Substitutions in an antibody Fv against an SH3 domain-binding glutamic acid-rich-like protein

The target was the SH3 domain-binding glutamic acid-rich-like protein from Phlebobranchia: MGIVVYTTSVFLDKSMRDHQDKVLQFLEVNNIEAEIIDLTMHTSARDVMLERMPEDKKNGKVLPPQVFNGDVYCGSYEDFFLASEEGLPFSFFRIPPPPNSYEEKLLIKKNGCP

The starting heavy (HC) and light (LC) variable domains, each numbered sequentially: VH: EVQLVESGGGLVQPGGSLRLSCAASGFKFIDSLAHWVRQAPGKGLEWVAVIMTLFGDTAYADSVKGRFTISADTSKNTAYLQMNSLRAEDTAVYYCARTLLSGSLYLDYWGQGTLVTVSS VL: DIQMTQSPSSLSASVGDRVTITCRASQDIKLALAWYQQKPGKAPKLLIYSADRLASGVPSRFSGSGSGTDFTLTISSLQPEDFATYYCQQENSLPFTFGQGTKVEIK

Predicted starting complex, target first:
């Protein structure tokens, strides 16, 4: 089971670069291993990504970054941002937060146990 | 051989609409960015719009935002520029140009251009 | 938006002359600069990309240099076919912006 991030190395909008960088930086800073698939280097991989995504997530433009953990679709930058605003960025990736972290304490409060 | 061929230019009244086409051969638009760049008579070059057909993402110059729409049909290997609410200052030769998805934003191939004249 | 300023706006030169055209960006664009040649009635043609890389099929008398904000296009020995208008373009970010052009004319 592993995290996969579909990315781009071509940007038409500086915010798209910033959004992708925030997701990738979180993974790097927290030493979370992930497979990075650059869609501009592997254009055929876009069809594979779309096939793996839930149908309700394909109603508009599908922009990188797109994050998976195994067969689970984690979301786009917007989903990462919302989870981060609630103090739950590790939960976005479907991985446990570090022991004694703020996020772990939030999850214990909400769920009553780890 | 890489080629880009524009068509659809002509004379139109202010407030009117035109649709430009850019047919590509020798490469696939899915592997590229397609741009429109225009040149008013006797003037310099002005970038107008871009589409990255891989994602359908687009960007526009402020001067045309809300009036022009760039699109592509990858099955026909063709990009389009739909121009609405045309103004006299939109009079120009419109060039189609390509950028490869190799991470650089230079325009390595250009079409011959198609003239759009907006006058009453 | 990144503004590109070319100098001079026009120049007159003879065949065999060394010609230098400069381009200044309003902010740091590192090496992200292209040069184009346009002859009357024709589309622009890419000459130089990434500040100093010669495009395929472009004669070696053309060269580019510079980084950051100041860039130069040099034609080492002007030929009859080089009389044209030259444009720089920043390739750093959208919107793409071009210099106003430099017309190279026969003296």

Every effect reported here rests on a predicted complex, so both structures and outcomes were computed rather than measured.

Candidate 1 changed HC Ile30 to Thr and HC Leu33 to Val, both in CDR-H1. The predicted effect on binding was unfavorable. Ile30 had grazed target Thr43 and Leu33 had packed against target Val10, but the candidate could not be placed reliably. The shorter valine may have fallen short of Val10. The starting design remained the running best.

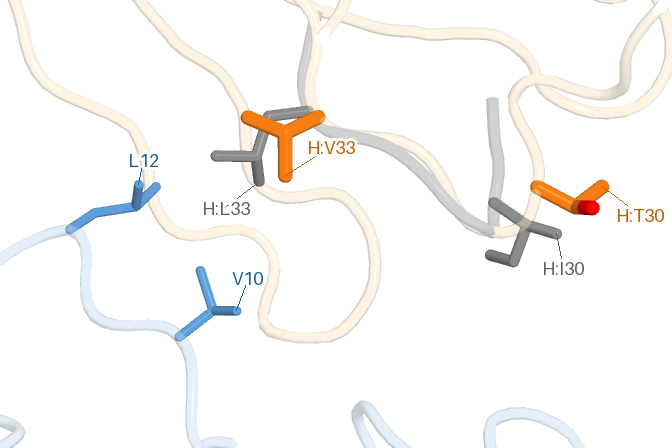
HC Leu33 to Val and Ile30 to Thr, overlaid on the earlier pose near target Val10 and Leu12, with old side chains gray, new ones orange and target residues blue. Only one of the repeated predictions is pictured each time, with dashes for its possible hydrogen bonds; the text follows the consensus of the predictions, so the two can differ.

Candidate 2 paired HC Asp57 to Gly in CDR-H2 with LC Leu94 to Val in CDR-L3. In silico, affinity fell, and the pair was dropped. Both original residues had rested on target Leu12, and Asp57 also on target Leu63. No dependable pose emerged, perhaps because glycine removed a contacting side chain and loosened the loop.

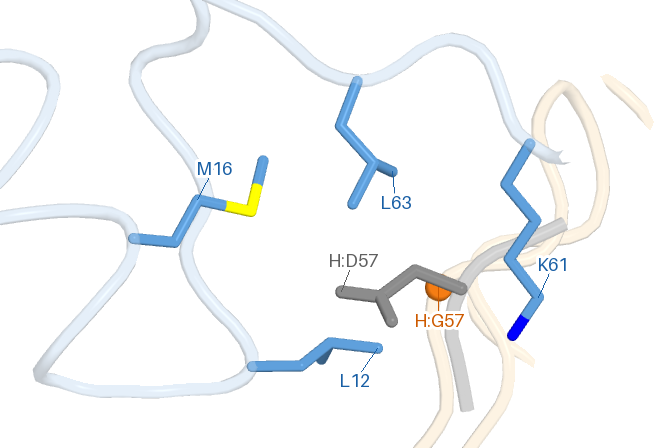
HC Asp57 to Gly, overlaid on the earlier pose near target Leu12, Met16, Lys61 and Leu63.

Candidate 3 combined HC Ser102 to Gln in CDR-H3 with LC Leu94 to Val. Binding was expected to strengthen, and this became the running best. Neither residue at HC 102 touched the target consistently, and valine only brushed target Leu12, so the contacts did not explain the gain. Valine's acceptance here suggested that losing Asp57 had been the problem in candidate 2.

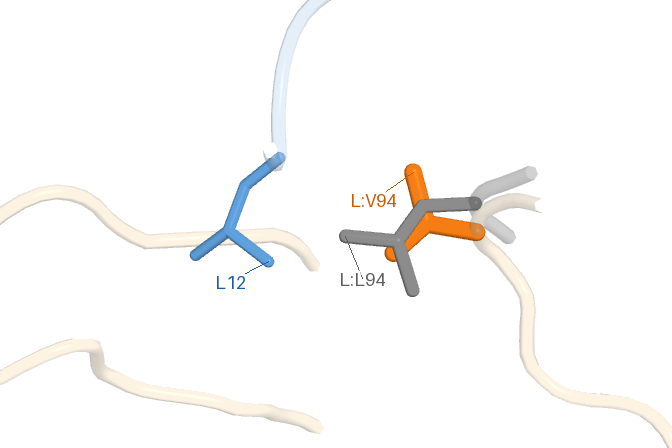
LC Leu94 to Val beside target Leu12.

Candidate 4 changed HC Leu54 to Glu in CDR-H2 and HC Leu101 to Phe in CDR-H3. Predicted engagement was far below the running best. Leu54 had nestled among target Leu39, Thr40, Thr43 and Arg46, with a backbone hydrogen bond to Arg46, while Leu101 had covered target Val10 and Thr40. The complex became uncertain. Burying a charge or adding a bulky ring could each have been costly, and neither was kept.

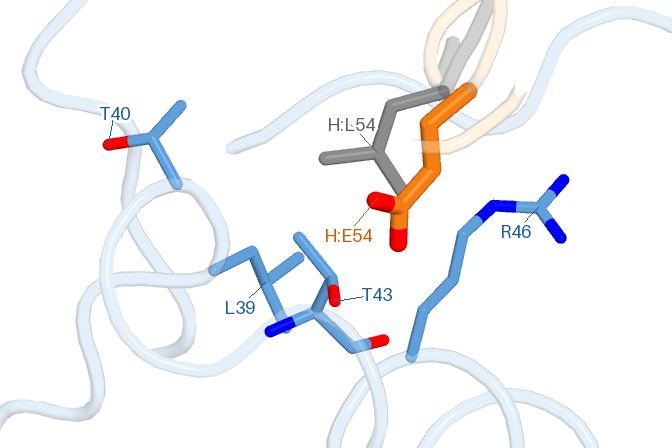
HC Leu54 to Glu, overlaid on the earlier pose near target Leu39, Thr40, Thr43 and Arg46.

Candidate 5 introduced HC Met52 to Ile in CDR-H2 and LC Ser93 to Glu in CDR-L3. The computed effect on binding was favorable, and both were carried forward. Isoleucine kept methionine's contacts with target Val10 and Leu12, and glutamate just reached target Lys14, where serine had had no steady partner. A stiffer hydrophobic side chain, complementary charge or both may have helped, although HC Leu54 lost its packing on target Thr40.

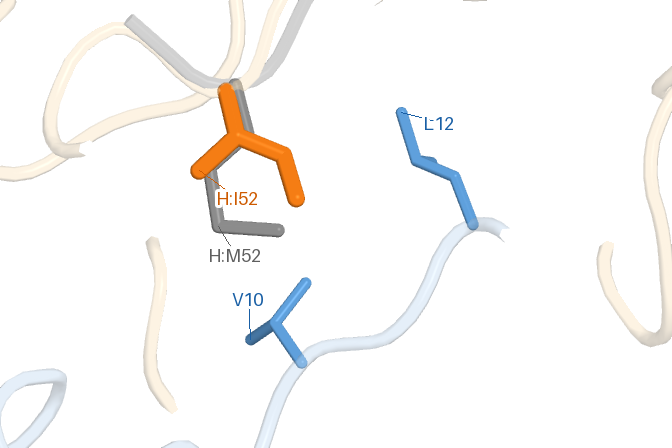
HC Met52 to Ile beside target Val10 and Leu12.

Candidate 6 replaced two glycines, changing HC Gly56 to Asn in CDR-H2 and HC Gly103 to Pro in CDR-H3. Modelled affinity rose, giving a new running best. Asparagine, like glycine, only skimmed target Lys61, while proline added light contact with target Ser9 and Val10. Replacing flexible glycines may have steadied the loops in their binding shape.

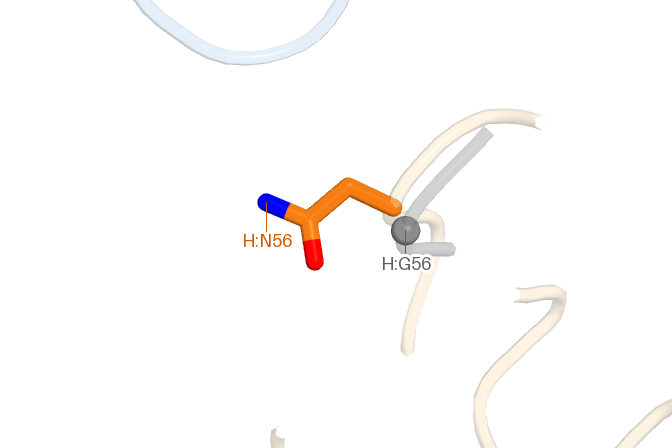
Close-up of HC Gly56 to Asn.

Candidate 7 changed HC Leu33 to Gln and HC Leu54 to Asp. The expectation was much weaker binding, and the running best stood. Leu33 had lain against target Val10, and Leu54 against target Leu39, Thr43 and Arg46; their polar replacements left no trustworthy pose. As in candidate 4, a nearby target arginine was apparently not enough to make an acid welcome at HC 54.

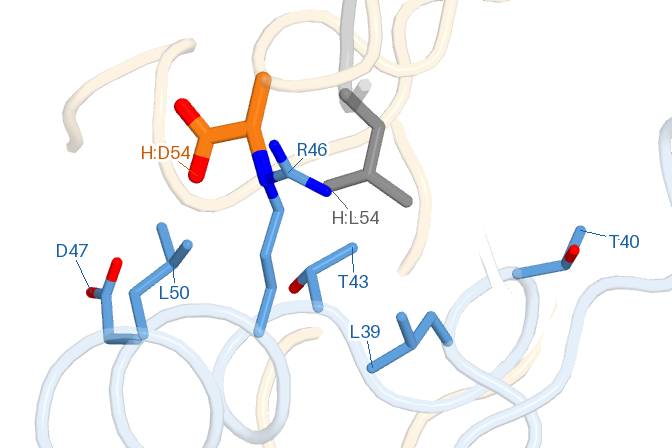
HC Leu54 to Asp with target Leu39, Thr40, Thr43, Arg46, Asp47 and Leu50.

Candidate 8 made four substitutions: HC Ile52 to Val, HC Leu54 to Met, HC Ala59 to Ile and HC Leu101 to Lys. Modelled engagement was sharply reduced, and none was retained. The original residues had all touched the target, at Val10, Leu12 or the stretch from Leu39 to Arg46, though Ala59 only lightly. Lysine beside nonpolar Val10 was a plausible liability, but without a reliable pose the four effects could not be separated.

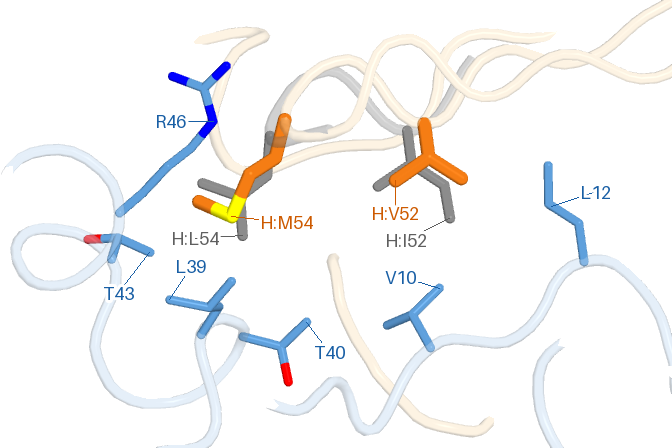
HC Leu54 to Met and Ile52 to Val with target Val10, Leu12, Leu39, Thr40, Thr43 and Arg46.

Candidate 9 paired HC Leu54 to Trp with HC Pro103 to Gly. The predicted effect was strongly unfavorable, so the running best was unchanged. Tryptophan still met target Leu39 and Arg46, but the Thr43 contact and backbone hydrogen bond vanished. Glycine no longer brushed target Ser9, and HC Ile52 lost target Val10. The large ring may have displaced CDR-H2, though removing the proline could also have mattered.

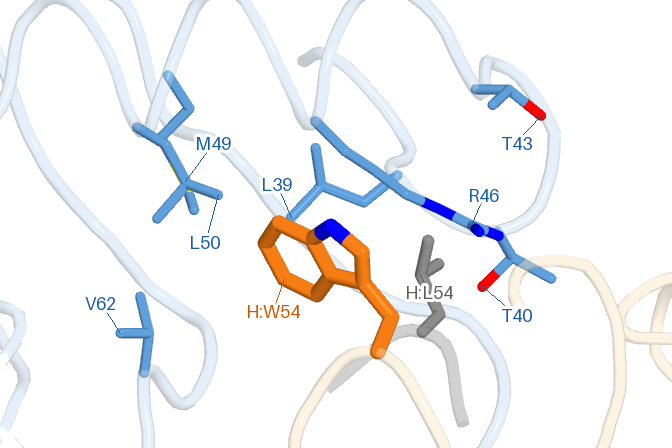
HC Leu54 to Trp with target Leu39, Thr40, Thr43, Arg46, Met49, Leu50 and Val62.

Candidate 10 brought in HC Asp31 to Tyr in CDR-H1, HC Phe55 to Trp in CDR-H2, HC Asn56 to Trp and LC Val94 to Tyr. In silico, affinity dropped steeply, and the set was discarded. Trp55 added target Met16 and Leu63 to phenylalanine's partners Thr8, Leu39 and Pro64. Trp56 reached target Arg46, and Tyr94 stayed on target Leu12. However, Tyr31 traded a hydrogen bond to target Thr43 for packing, and HC Ile52 lost target Val10. The added aromatic surface apparently did not make a better fit.

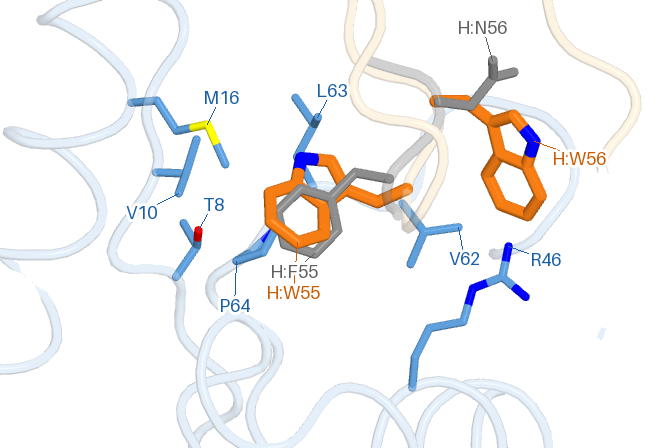
HC Phe55 to Trp and Asn56 to Trp with target Thr8, Val10, Met16, Arg46, Val62, Leu63 and Pro64.

Candidate 11 changed HC Asp31 to His and HC Leu54 to Val. Binding was expected to weaken greatly, and neither went forward. Histidine leaned on target Thr43 without aspartate's hydrogen bond. Valine kept Thr43 and the backbone bond to target Arg46, but no longer packed against Leu39 or Arg46, suggesting that it was too short for the site.

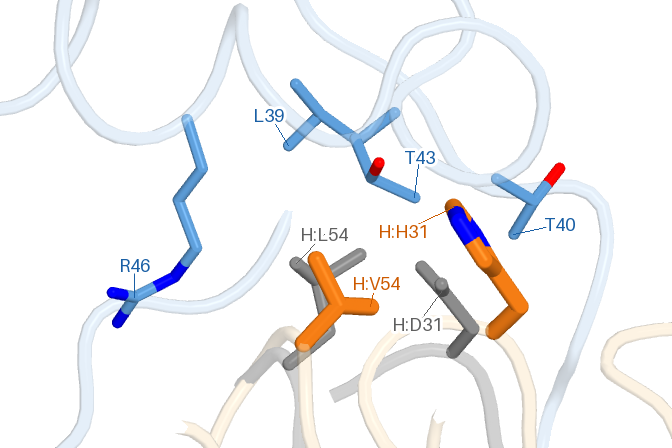
HC Leu54 to Val and Asp31 to His with target Leu39, Thr40, Thr43 and Arg46.

Candidate 12 combined HC Leu54 to Arg with LC Phe96 to Met in CDR-L3. Computed engagement was much poorer than for the running best, which was kept. Arg54 retained only target Thr43, possibly repelled by target Arg46, and Met96 gave up a faint contact with target Leu12. Elsewhere, HC Asp31 lost its hydrogen bond, HC Leu101 lost target Val10, and HC Phe55 exchanged target Pro64 for Arg46, as though the interface had shifted.

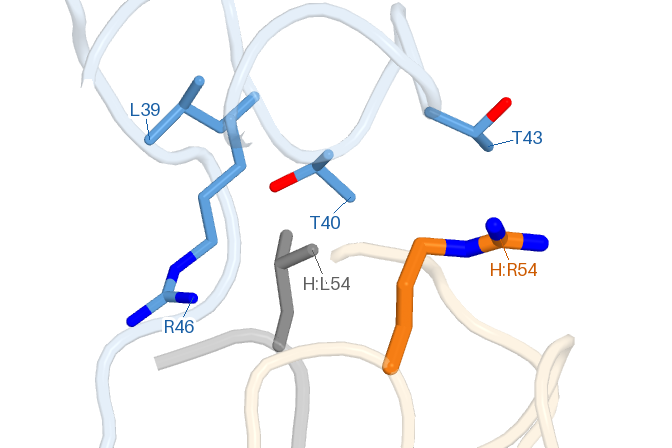
HC Leu54 to Arg with target Leu39, Thr40, Thr43 and Arg46.

Candidate 13 changed HC Phe55 to Leu and HC Leu101 to Val. The modelled effect on binding was unfavorable, and both were set aside. Leu55 still met target Thr8, Leu39 and Pro64, but Val101 held only target Thr40, losing Val10. The hydrogen bond from HC Asp31 to target Thr43 also disappeared. The smaller side chains probably filled the interface less snugly.

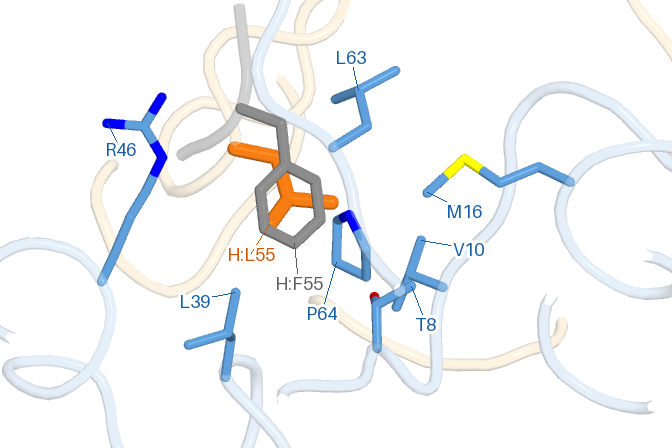
HC Phe55 to Leu with target Thr8, Val10, Met16, Leu39, Arg46, Leu63 and Pro64.

Candidate 14 paired HC Ile52 to Asp with HC Leu101 to Tyr. Predicted affinity fell a long way, leaving the running best in place. Tyrosine preserved leucine's contacts with target Val10 and Thr40, whereas aspartate kept target Leu12 but lost Val10. A charge against this nonpolar patch was the likelier cause, though tyrosine's bulk could not be excluded.

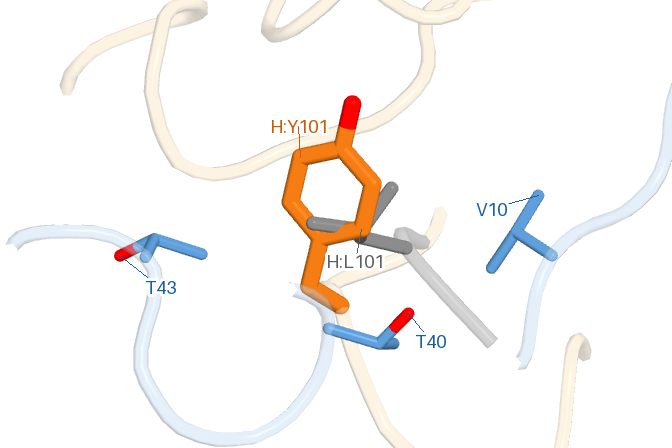
HC Leu101 to Tyr with target Val10, Thr40 and Thr43.

Candidate 15 carried HC Thr99 to Ser in CDR-H3, LC Ala55 to Glu in CDR-L2, and LC Glu91 to Asp and LC Phe96 to Leu in CDR-L3. Binding was expected to strengthen, and all four entered the running best. None of the new residues touched the target steadily, and only Phe96 had grazed it before, at Leu12. Yet HC Ala59 now packed on target Leu12 and LC Glu93 on target Lys14, suggesting an indirect gain from resettled loops.

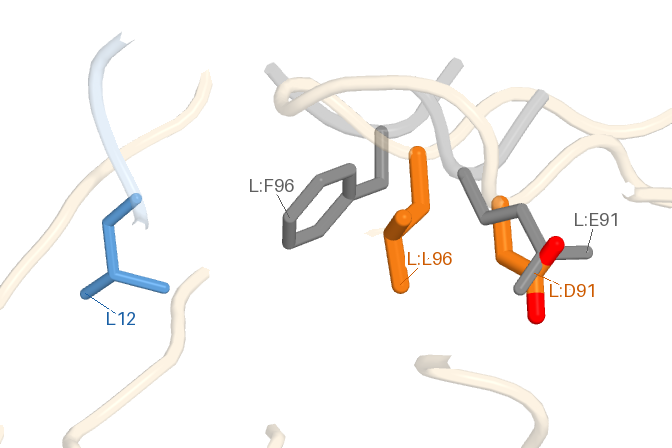
LC Phe96 to Leu and Glu91 to Asp with target Leu12.

Candidate 16 introduced HC Asp31 to Lys, HC Phe55 to Tyr, HC Ala59 to Val and HC Leu101 to Met. Predicted engagement was reduced relative to the running best, so the set was dropped. Tyr55 hydrogen-bonded to target Thr8 and the Val10 backbone, and exchanged Leu39 for Met16, while Val59 and Met101 kept their predecessors' partners. However, Lys31 lost the hydrogen bond to target Thr43, HC Pro103 left target Ser9, and LC Glu93 stopped packing on target Lys14. These losses may have outweighed the new bonds.

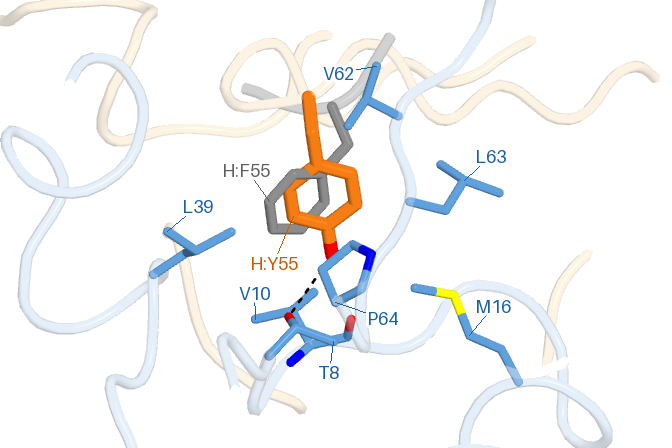
HC Phe55 to Tyr with target Thr8, Val10, Met16, Leu39, Val62, Leu63 and Pro64.

The overall best was candidate 15, which accumulated the substitutions of candidates 3, 5 and 6 along with its own. It was predicted to bind far better than the start, with a moderately confident interface: VH: EVQLVESGGGLVQPGGSLRLSCAASGFKFIDSLAHWVRQAPGKGLEWVAVIITLFNDTAYADSVKGRFTISADTSKNTAYLQMNSLRAEDTAVYYCARSLLQPSLYLDYWGQGTLVTVSS VL: DIQMTQSPSSLSASVGDRVTITCRASQDIKLALAWYQQKPGKAPKLLIYSADRLESGVPSRFSGSGSGTDFTLTISSLQPEDFATYYCQQDNEVPLTFGQGTKVEIK

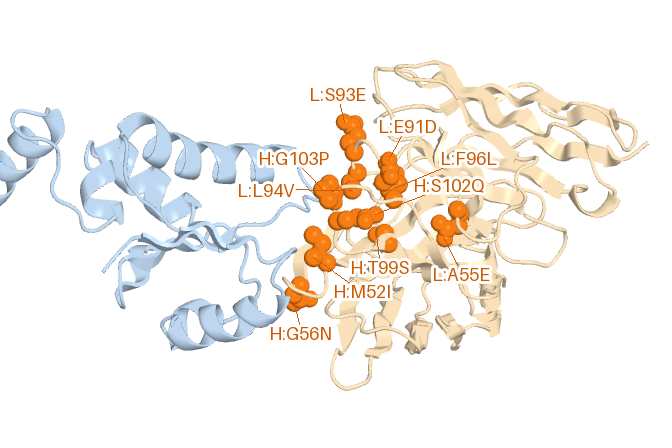
The final complex, with the target pale blue, the binder pale orange and side chains that differ from the start as orange spheres.

The predictions favored a hydrophobic core centered on CDR-H2. HC Leu54 sat against target Leu39, Thr43 and Arg46, and HC Phe55 against target Thr8, Leu39, Leu63 and Pro64. Target Val10 and Leu12 suited aliphatic side chains, supplied by HC Leu33, Val50, Ile52, Ala59 and Leu101 and by LC Val94. Three acids completed the interface: HC Asp31 hydrogen-bonded to target Thr43, while HC Asp57 and LC Glu93 formed salt bridges with target Lys61 and Lys14, respectively. HC Pro103 rested on target Ser9.

The predictions argued most consistently against replacing HC Leu54, since all six candidates that did so fared far worse. They also disfavored polar or charged residues against target Val10, loss of HC Asp31 or Asp57, and changes to HC Phe55 or Leu101. Because substitutions always came in groups, these preferences remained inferences. The computed gains came from keeping the core's character while adjusting the loops around it.